Scientist: The target is a PIN domain-containing protein from Bacteroidota. Its sequence is: MNNIIVDSGFWYALYDQRDQYHSEANELAEYLEMGNIVMPFPTLYESINTRFTRRVDWMKEFERLLSLTNVQLIDDAEYKDFALNHSFETTLLFNRPISLVDSVIRAMLDDNNLKIDYLLSFNVGDFIDICQRRNIAIMK

The starting design is an 82-residue minibinder: QRLTSEERRIRERWERAERVFRRLTSPGSSEEEDFEASRNDPEFNQALDDLMEAYGVPPDIDPEERRRIRRNVVRRLRELRQ

The predicted pose of the binder on its target:
């Protein structure tokens, strides 16, 4: 069974029909039923924001998704120190702005214990280097 | 805390950059002297390239962007030297 990390941008693309990636997100959604969905808990802070909560239909769908047996929420406690420093260093020293949540995702992609096979994200530039090093396929 | 392989790569590349920087510089040298020494040393230039690669910086950035990154790294290394 394949392990898939999904970023917050995918959820917005899936639920907001005006999103530029909406059609592609709908096509990719069938793959989520076929694998293990690994959700970094910090992506929930980005997904379930004030704008998202005003759409009761989006909230109902997301609540049902999170209750599925193939969806696992993963705590970021062991990645926080690395991710915080990484986000500041890439942004301030190397002129490559990478968010705190994306730095957590990068640390999870690199964790041998999670055995991630796929990343589902439309933001290829932030992840292509780590995914290539780890032989992780980016689904877009 | 468990180290990821990315975290280990980054730590090792900073350690190499620190060793080279300490060889090139002295505690009393100015930031501009340190910057120029870094430009002229092949071992430091390799350490800088390795750091840039570890953070995913594209290899084809323009010279002014590389110059700014070098200055940022030199400043950080001066702080770490203390």
């Amino acid at each position: 069974m394949n392990n898939i990390i999904v970023d917050s941008g995918f959820w917005y693309a899936l639920y907001d029909q005006r999103d530029q990636y909406h059609s592609e997100a709908n096509e990719l959604a069938e793959y989520l039923e076929m694998g293990n969905i690994v959700m970094p808990f910090p992506t929930l802070y980005e997904s379930i924001n004030t704008r998202f909560t005003r759409r009761v239909d989006w909230m109902k769908e997301f609540e049902r998704l999170l209750s599925l047996t193939n969806v696992q929420l993963i705590d970021d406690a062991e990645y926080k120190d690395f991710a915080l420093n990484h986000s500041f260093e890439t942004t301030l020293l190397f002129n490559r702005p990478i968010s705190l949540v994306d730095s957590v995702i990068r640390a999870m992609l690199d964790d041998n214990n999670l055995k991630i096979d796929y990343l589902l994200s439309f933001n290829v530039g932030d992840f292509i280097d780590i995914c290539q090093r780890r032989n992780i396929a980016i689904m877009k | 805390q468990r180290l990821t392989s990315e975290e280990r790569r980054i730590r090792e590349r900073w350690e190499r950059a620190e060793r080279v920087f300490r060889r090139l510089t002295s505690p009393g040298s100015s930031e501009e002297e340190d910057f120029e020494a870094s430009r002229n040393d092949p071992e430091f230039n390799q350490a800088l390239d390795d750091l840039m690669e570890a953070y995913g910086v594209p290899p084809d950035i323009d010279p002014e962007e590389r110059r700014r990154i070098r200055r940022n790294v030199v400043r950080r290394l001066r702080e770490l030297r203390q």

Where does it sit?

Colleague: On a mostly helical surface with exposed hydrophobic residues, F82, L93 and F94, and charged ones such as E89, D110 and R133. Residues we name from 77 upward are the target's, and lower numbers are the binder's. Every structure and every gain, loss or tie here is computed, not measured.

Scientist: Take Q1E+E7N+V73Y. Q1 grazes target E78, E7 lies against F82, and V73 against F94. Is this a predicted upgrade or downgrade?

Colleague: A large predicted downgrade. N7 still meets F82, but E1 and Y73 have no stable partner, and hydrogen bonds from E6 to H86 and N72 to L93 disappear. Tyrosine may be too bulky at 73, though the three effects can't be separated.

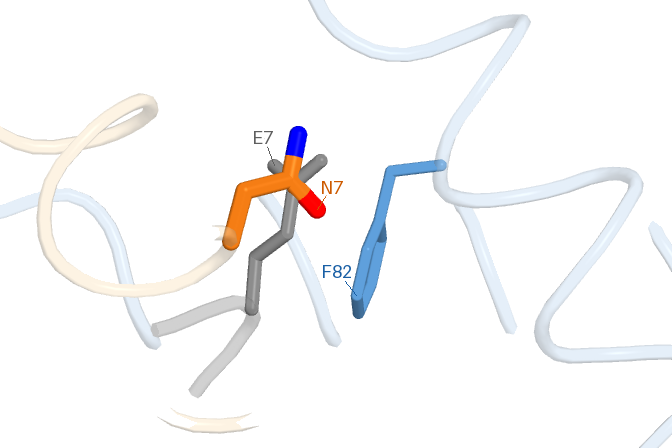
E7N beside target F82, with the old side chain gray, the new one orange and target residues blue. The close-ups each come from a single predicted structure, whose polar contacts are dashed; only those that persist from model to model count as bonds in the text.

Scientist: In E65Q+I69V, E65 hydrogen-bonds to target N95 and I69 rests on F94. Should we expect a gain in binding?

Colleague: No, predicted binding is about level, so the start remains the current lead. Q65 only brushes N95, while V69 keeps F94. That hydrogen bond and isoleucine's extra carbon both seem dispensable.

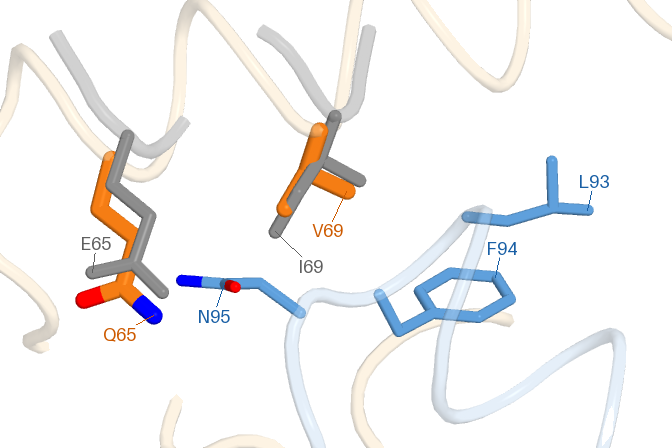
E65Q+I69V near target L93, F94 and N95.

Scientist: I only have budget for predicted improvements. T4 touches target D110, and G56 skims R96 and D129. Y55 contacts H86, E89, T90 and F94, hydrogen-bonding to E89 and, through backbone, R96. Does T4A+Y55D+G56S qualify?

Colleague: It doesn't; predicted binding falls sharply, with no reliable placement on the target. Y55D is my suspect, since it removes a well-connected ring and puts negative charge near E89.

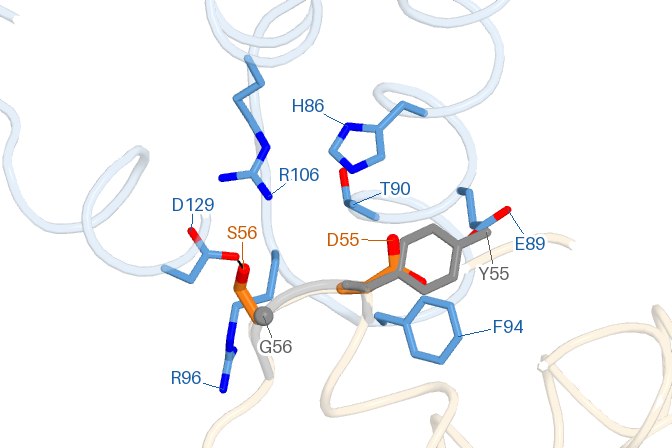
Y55D+G56S with target H86, E89, T90, F94 and R96.

Scientist: R2 forms salt bridges with target E78 and D111, W14 covers L93 and F94, and N45 has no regular partner. Label the prediction for R2Q+W14F+N45Q: beneficial, detrimental or neutral?

Colleague: Detrimental. Q2 loses the salt bridges, F14 touches E89 instead of the hydrophobic pair, and Q45 adds no contact. The E6–H86 and N72–L93 hydrogen bonds also go. Lost charge pairing and a smaller ring could both contribute.

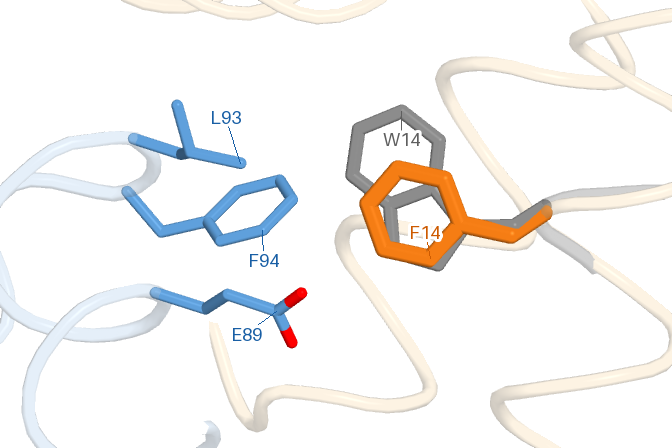
W14F near target E89, L93 and F94.

Scientist: Suppose we introduce T4H+R76Y. T4 leans on target D110, while R76 pairs with E89 and touches L93. What happens?

Colleague: Binding would likely improve, making this the current lead. H4 just reaches D110, and Y76 keeps L93 without the salt bridge. Elsewhere, binder E53 pairs with R133, and E6 trades F82, H86 and R106 for I130. These mixed changes don't clearly explain the gain.

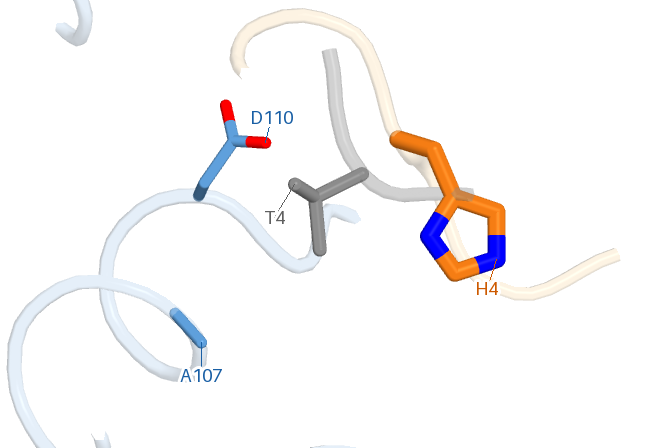
T4H beside target A107 and D110.

Scientist: In this lead, R2 has no stable contact, E7 meets target F82, and L51 sits on F94. What does R2Y+E7D+L51Y do to the interaction?

Colleague: It is predicted to loosen greatly. Y2 reaches E78 and D111, D7 keeps F82, and Y51 contacts L93 and F94 and hydrogen-bonds to E89. But the S5–D110 hydrogen bond and the E6–I130 and W14–F94 contacts vanish. The new rings may displace useful neighbors.

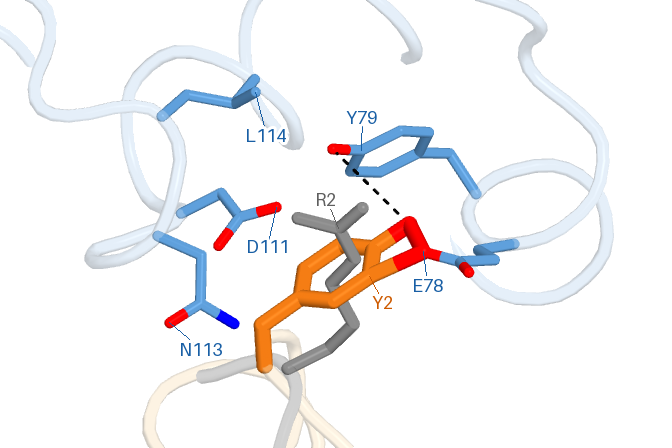
R2Y near target E78, Y79 and D111.

Scientist: Consider E6Y+Y76K. E6 touches target I130 and pairs with R133, but sits against the like-charged D110, with a backbone hydrogen bond to it. Y76 rests on L93. Upgrade or downgrade?

Colleague: A predicted upgrade, and it becomes the current lead. Y6 contacts F82, H86, R106, D110 and I130, adding hydrogen bonds to H86 and R106. K76 keeps L93, and binder R9 pairs with D110, although E53 loses R133. Tyrosine plausibly fills this spot while relieving repulsion, but its share isn't isolated.

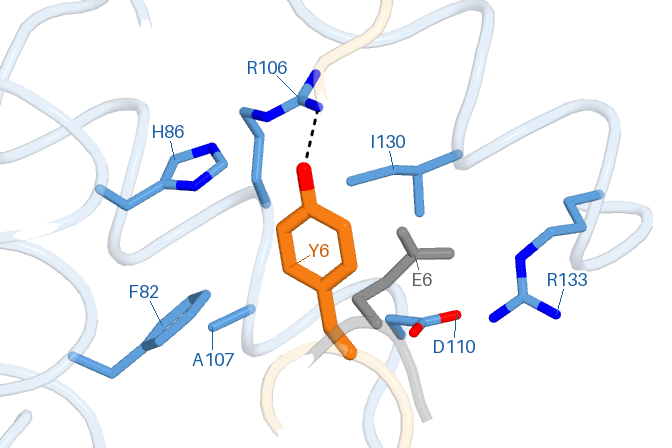
E6Y among target F82, H86, R106, D110, I130 and R133.

Scientist: R68 skims target N95, and N72 hydrogen-bonds to the backbone of L92 and L93. Is R68K+N72D expected to gain binding?

Colleague: No, it is predicted to lose binding. K68 has no stable partner, and D72 touches L93 without either hydrogen bond. Asparagine's amide can donate to backbone carbonyls and aspartate cannot, which may account for the loss.

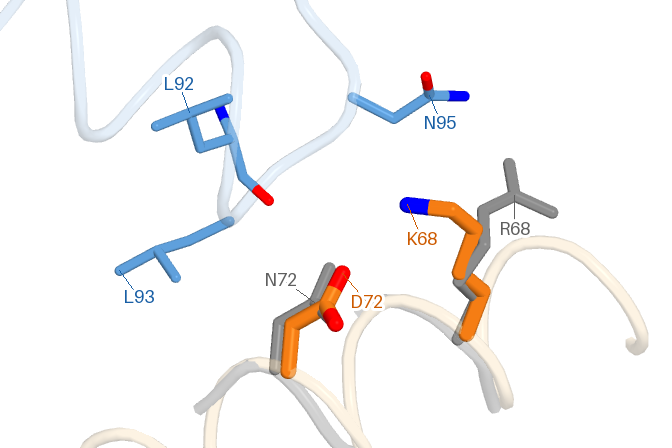
R68K+N72D beside target L92, L93 and N95.

Scientist: Q1 has no regular partner here, R9 pairs with target D110 and lies along R133, and M52 touches F94. Does Q1M+R9G+M52Q earn a place in my budget?

Colleague: It doesn't; predicted binding goes down. M1 makes no contact and Q52 keeps F94, but G9 loses both partners, and Y6 loses its H86 hydrogen bond and R106 packing. Glycine removes a salt bridge and may also destabilize the first helix.

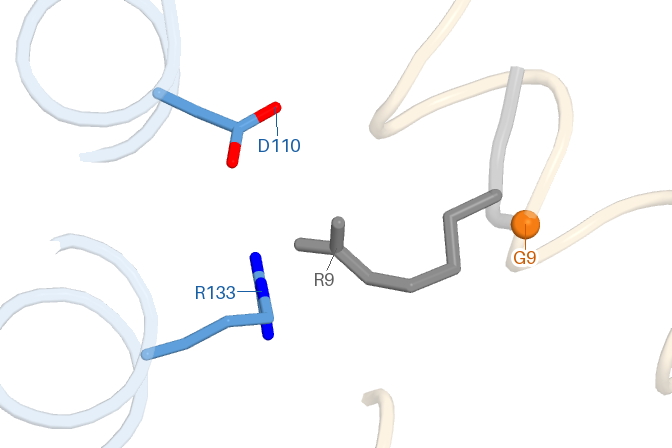
R9G near target D110 and R133.

Scientist: L51 and M52 both touch target F94, as does Y55, which also spans H86, E89 and T90. Which label fits L51A+M52W+Y55H?

Colleague: Strongly detrimental in the prediction, which finds no dependable bound arrangement. Reshaping three neighbors of F94 together probably spoils the fit around its ring.

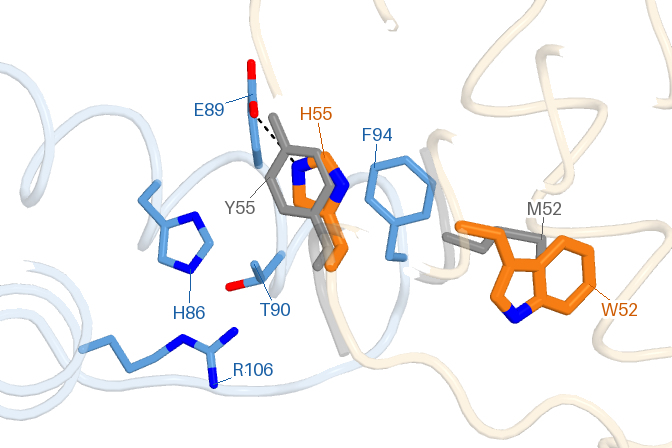
M52W+Y55H with target H86, E89, T90 and F94.

Scientist: A54 grazes target R106 and D129, and Y55 has its usual contacts, including the hydrogen bond to E89. What would A54G+Y55W do?

Colleague: Binding would probably weaken a great deal. G54 loses contact, and W55 keeps the packing but not that hydrogen bond. W14 bonds to E89 instead, while Y6, R9 and V73's distant neighbor I10 each lose a packing contact. A larger ring, or glycine within the helix, may shift the binder.

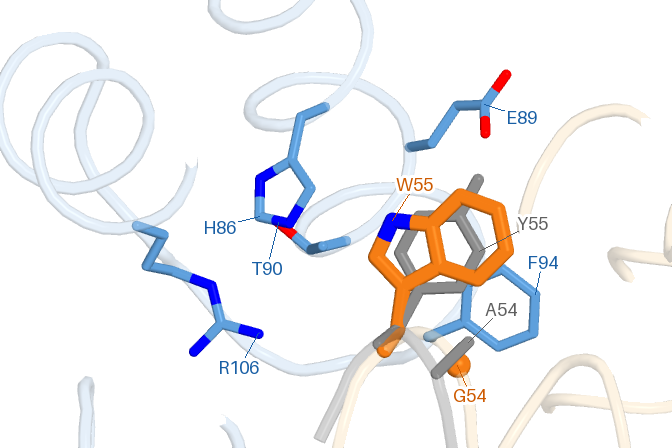
A54G+Y55W near target H86, E89, T90, F94 and R106.

Scientist: R2 now pairs with target E78 and D111 again, and Y55 spans H86 to F94. How does R2H+Y55Q affect the interaction?

Colleague: It loosens in the prediction. H2 loses both salt bridges. Q55 keeps the E89 hydrogen bond and touches T90 and F94, but misses H86. The Y6–H86 and R9–D110 bonds go too. Hydrogen bonding alone may not replace the ring, though R2H clouds that reading.

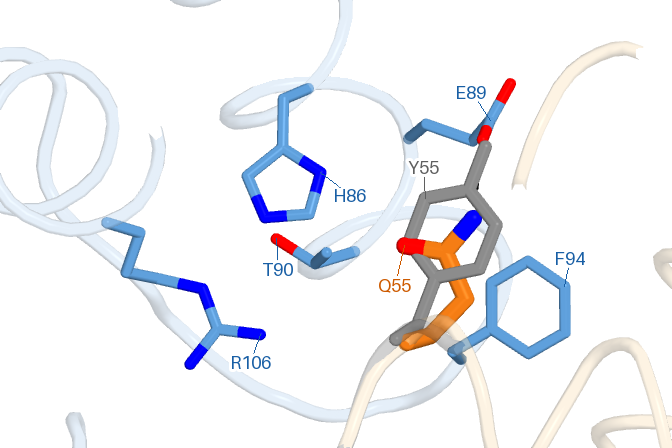
Y55Q among target H86, E89, T90 and F94.

Scientist: W14 covers target L93 and F94, and E65 hydrogen-bonds to N95. Is W14Y+E65M an upgrade or a downgrade?

Colleague: A predicted downgrade. Y14 touches E89 instead, as F14 does, and M65 merely rests on N95. The Y6–H86 and R9–D110 bonds are lost. Since the E65Q mutant tolerates losing the N95 bond, I suspect the smaller ring at 14.

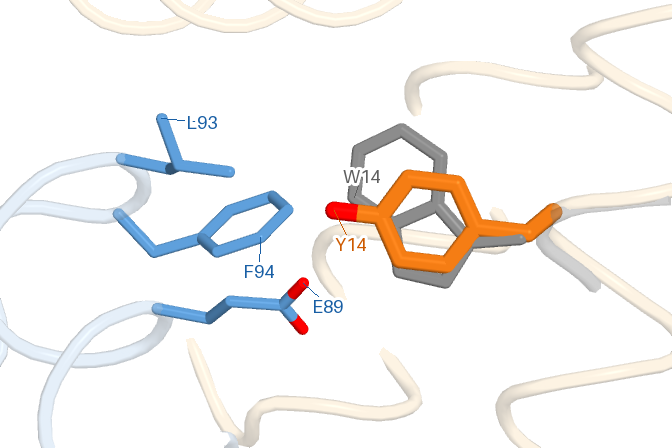
W14Y beside target E89, L93 and F94.

Scientist: Y6 hydrogen-bonds to target H86 and R106, E65 bonds to N95, and I69 touches F94. Does Y6F+E65D+I69H count as a predicted gain?

Colleague: No, it is a predicted loss. F6 keeps the packing but neither side-chain hydrogen bond, and D65 loses N95. H69 keeps F94 and bonds to the L93 backbone, yet W14 and L51 leave F94. The missing hydroxyl and disturbed hydrophobic cluster are both plausible causes.

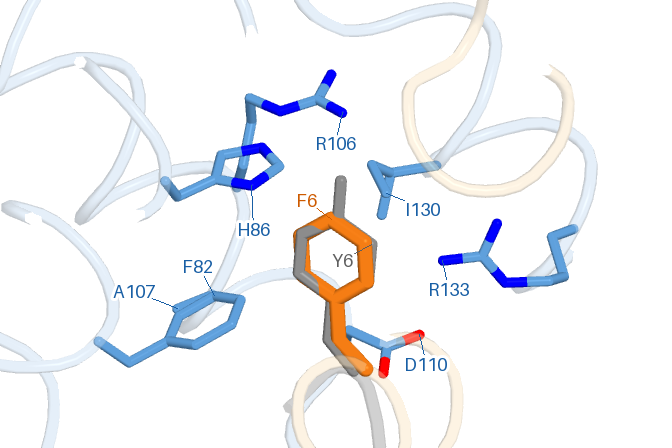
Y6F among target F82, H86, R106, D110 and I130.

Scientist: S5 hydrogen-bonds to target D110 and R134, and Y55 contacts H86, E89, T90 and F94. Does S5K+Y55S qualify for the budget?

Colleague: It doesn't; predicted binding drops steeply. K5 puts positive charge near R134, S55 keeps only F94 and the backbone bond to R96, and R9 loses its D110 salt bridge. Repulsion and an unfilled space probably add up.

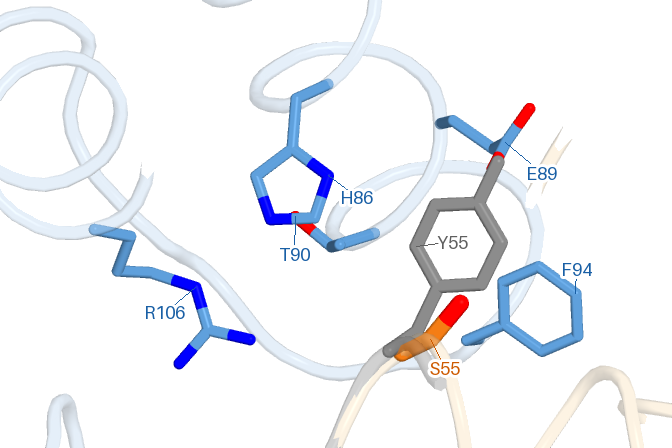
Y55S with target H86, E89, T90 and F94.

Scientist: E53 skims target D129, Y55 bonds to E89 beside F94, and N72 holds the L92 and L93 backbone. What's your label for E53D+Y55W+N72L?

Colleague: Severely detrimental, as modelled, with no trustworthy complex to inspect. Tryptophan lacks the hydroxyl and leucine the amide, so two polar anchors may fail together.

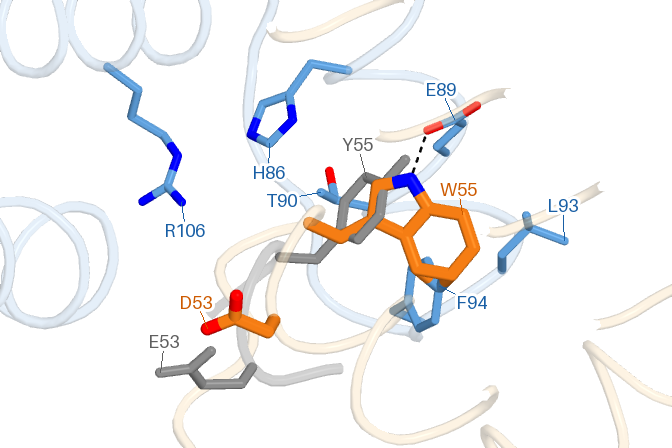
E53D+Y55W near target H86, E89, T90, L93 and F94.

Scientist: S5 bonds to target D110 and R134, I10 rests on F82, and D50 has no stable partner. Suppose we introduce S5D+I10V+D50E?

Colleague: Binding would likely improve, and this becomes the current lead. D5 pairs with R134 and bonds to the N112 backbone, despite nearby D111. V10 keeps F82, E50 stays unpartnered, and Y6 gains A107 but loses its backbone bond to D110. Charge matching at 5 would fit both this mutant and the lysine one.

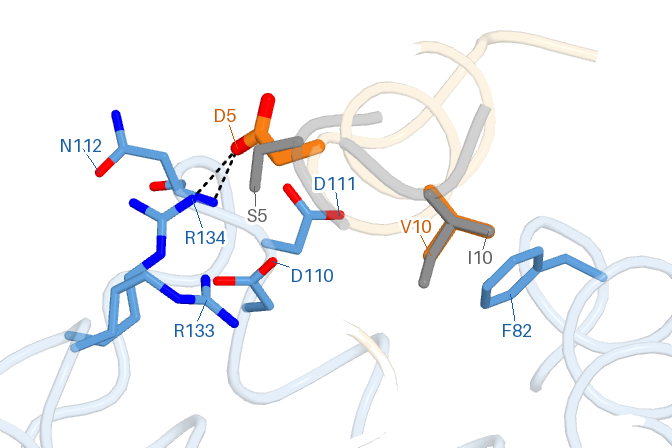
S5D+I10V with target F82, D110, D111, N112 and R134.

Scientist: L3 has no regular contact, E7 touches target F82, and A54 grazes R106 and D129. What does L3E+E7A+A54I do to the interaction?

Colleague: It is predicted to tighten, so these substitutions are kept. E3 has no partner, A7 keeps F82, and I54 also brushes R133. Y6 regains its backbone bond to D110, while R9 stops packing against R133. Alanine may suit the helix and F82 better, but the contacts don't settle the cause.

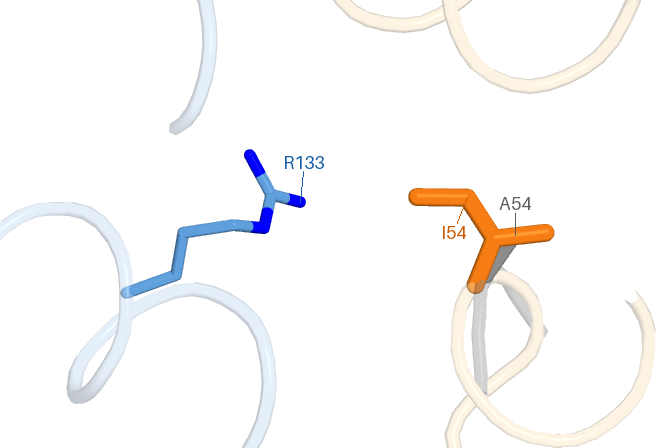
A54I beside target R133.

Scientist: Which design is best overall?

Colleague: That one, predicted to bind far better than the start, with a confidently modelled interface. It carries L3E+T4H+S5D+E6Y+E7A+I10V+D50E+A54I+R76K: QREHDYARRVRERWERAERVFRRLTSPGSSEEEDFEASRNDPEFNQALDELMEIYGVPPDIDPEERRRIRRNVVRKLRELRQ

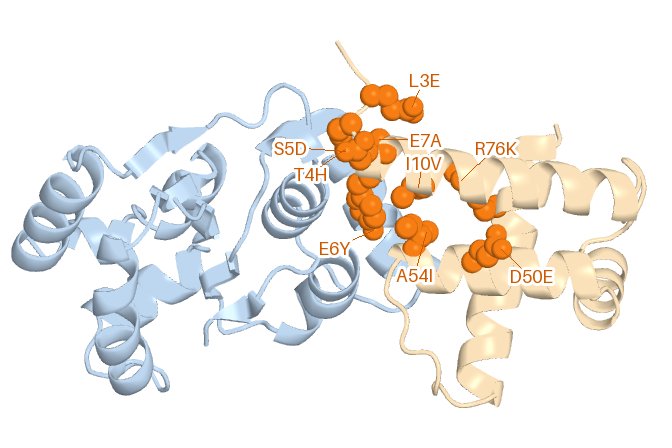
The final complex, target pale blue and binder pale orange, with side chains that differ from the start as orange spheres.

Scientist: So what does this target want from a binder?

Colleague: The predictions favor two packed regions, though no substitution appears alone, so individual roles are inferred. Around target L93 and F94, they favor W14's large ring, the hydrophobic L51, M52, V57, I69 and V73, and an amide at 72 for the target's backbone. Tyrosine at 55 combines broad packing with a bond to E89, and every mutant replacing it fares worse.

Around target F82 and D110, they favor tyrosine at 6, bonding to H86 and R106, with small nonpolar residues at 7 and 10. Charges should complement the target: R2 for E78 and D111, D5 for R134, and R9 for D110. Positions 65 and 76 look more forgiving. The predictions argue against smaller rings at 14, extra bulk at 51 or 73, positive charge at 5, and glycine in the contacting helices.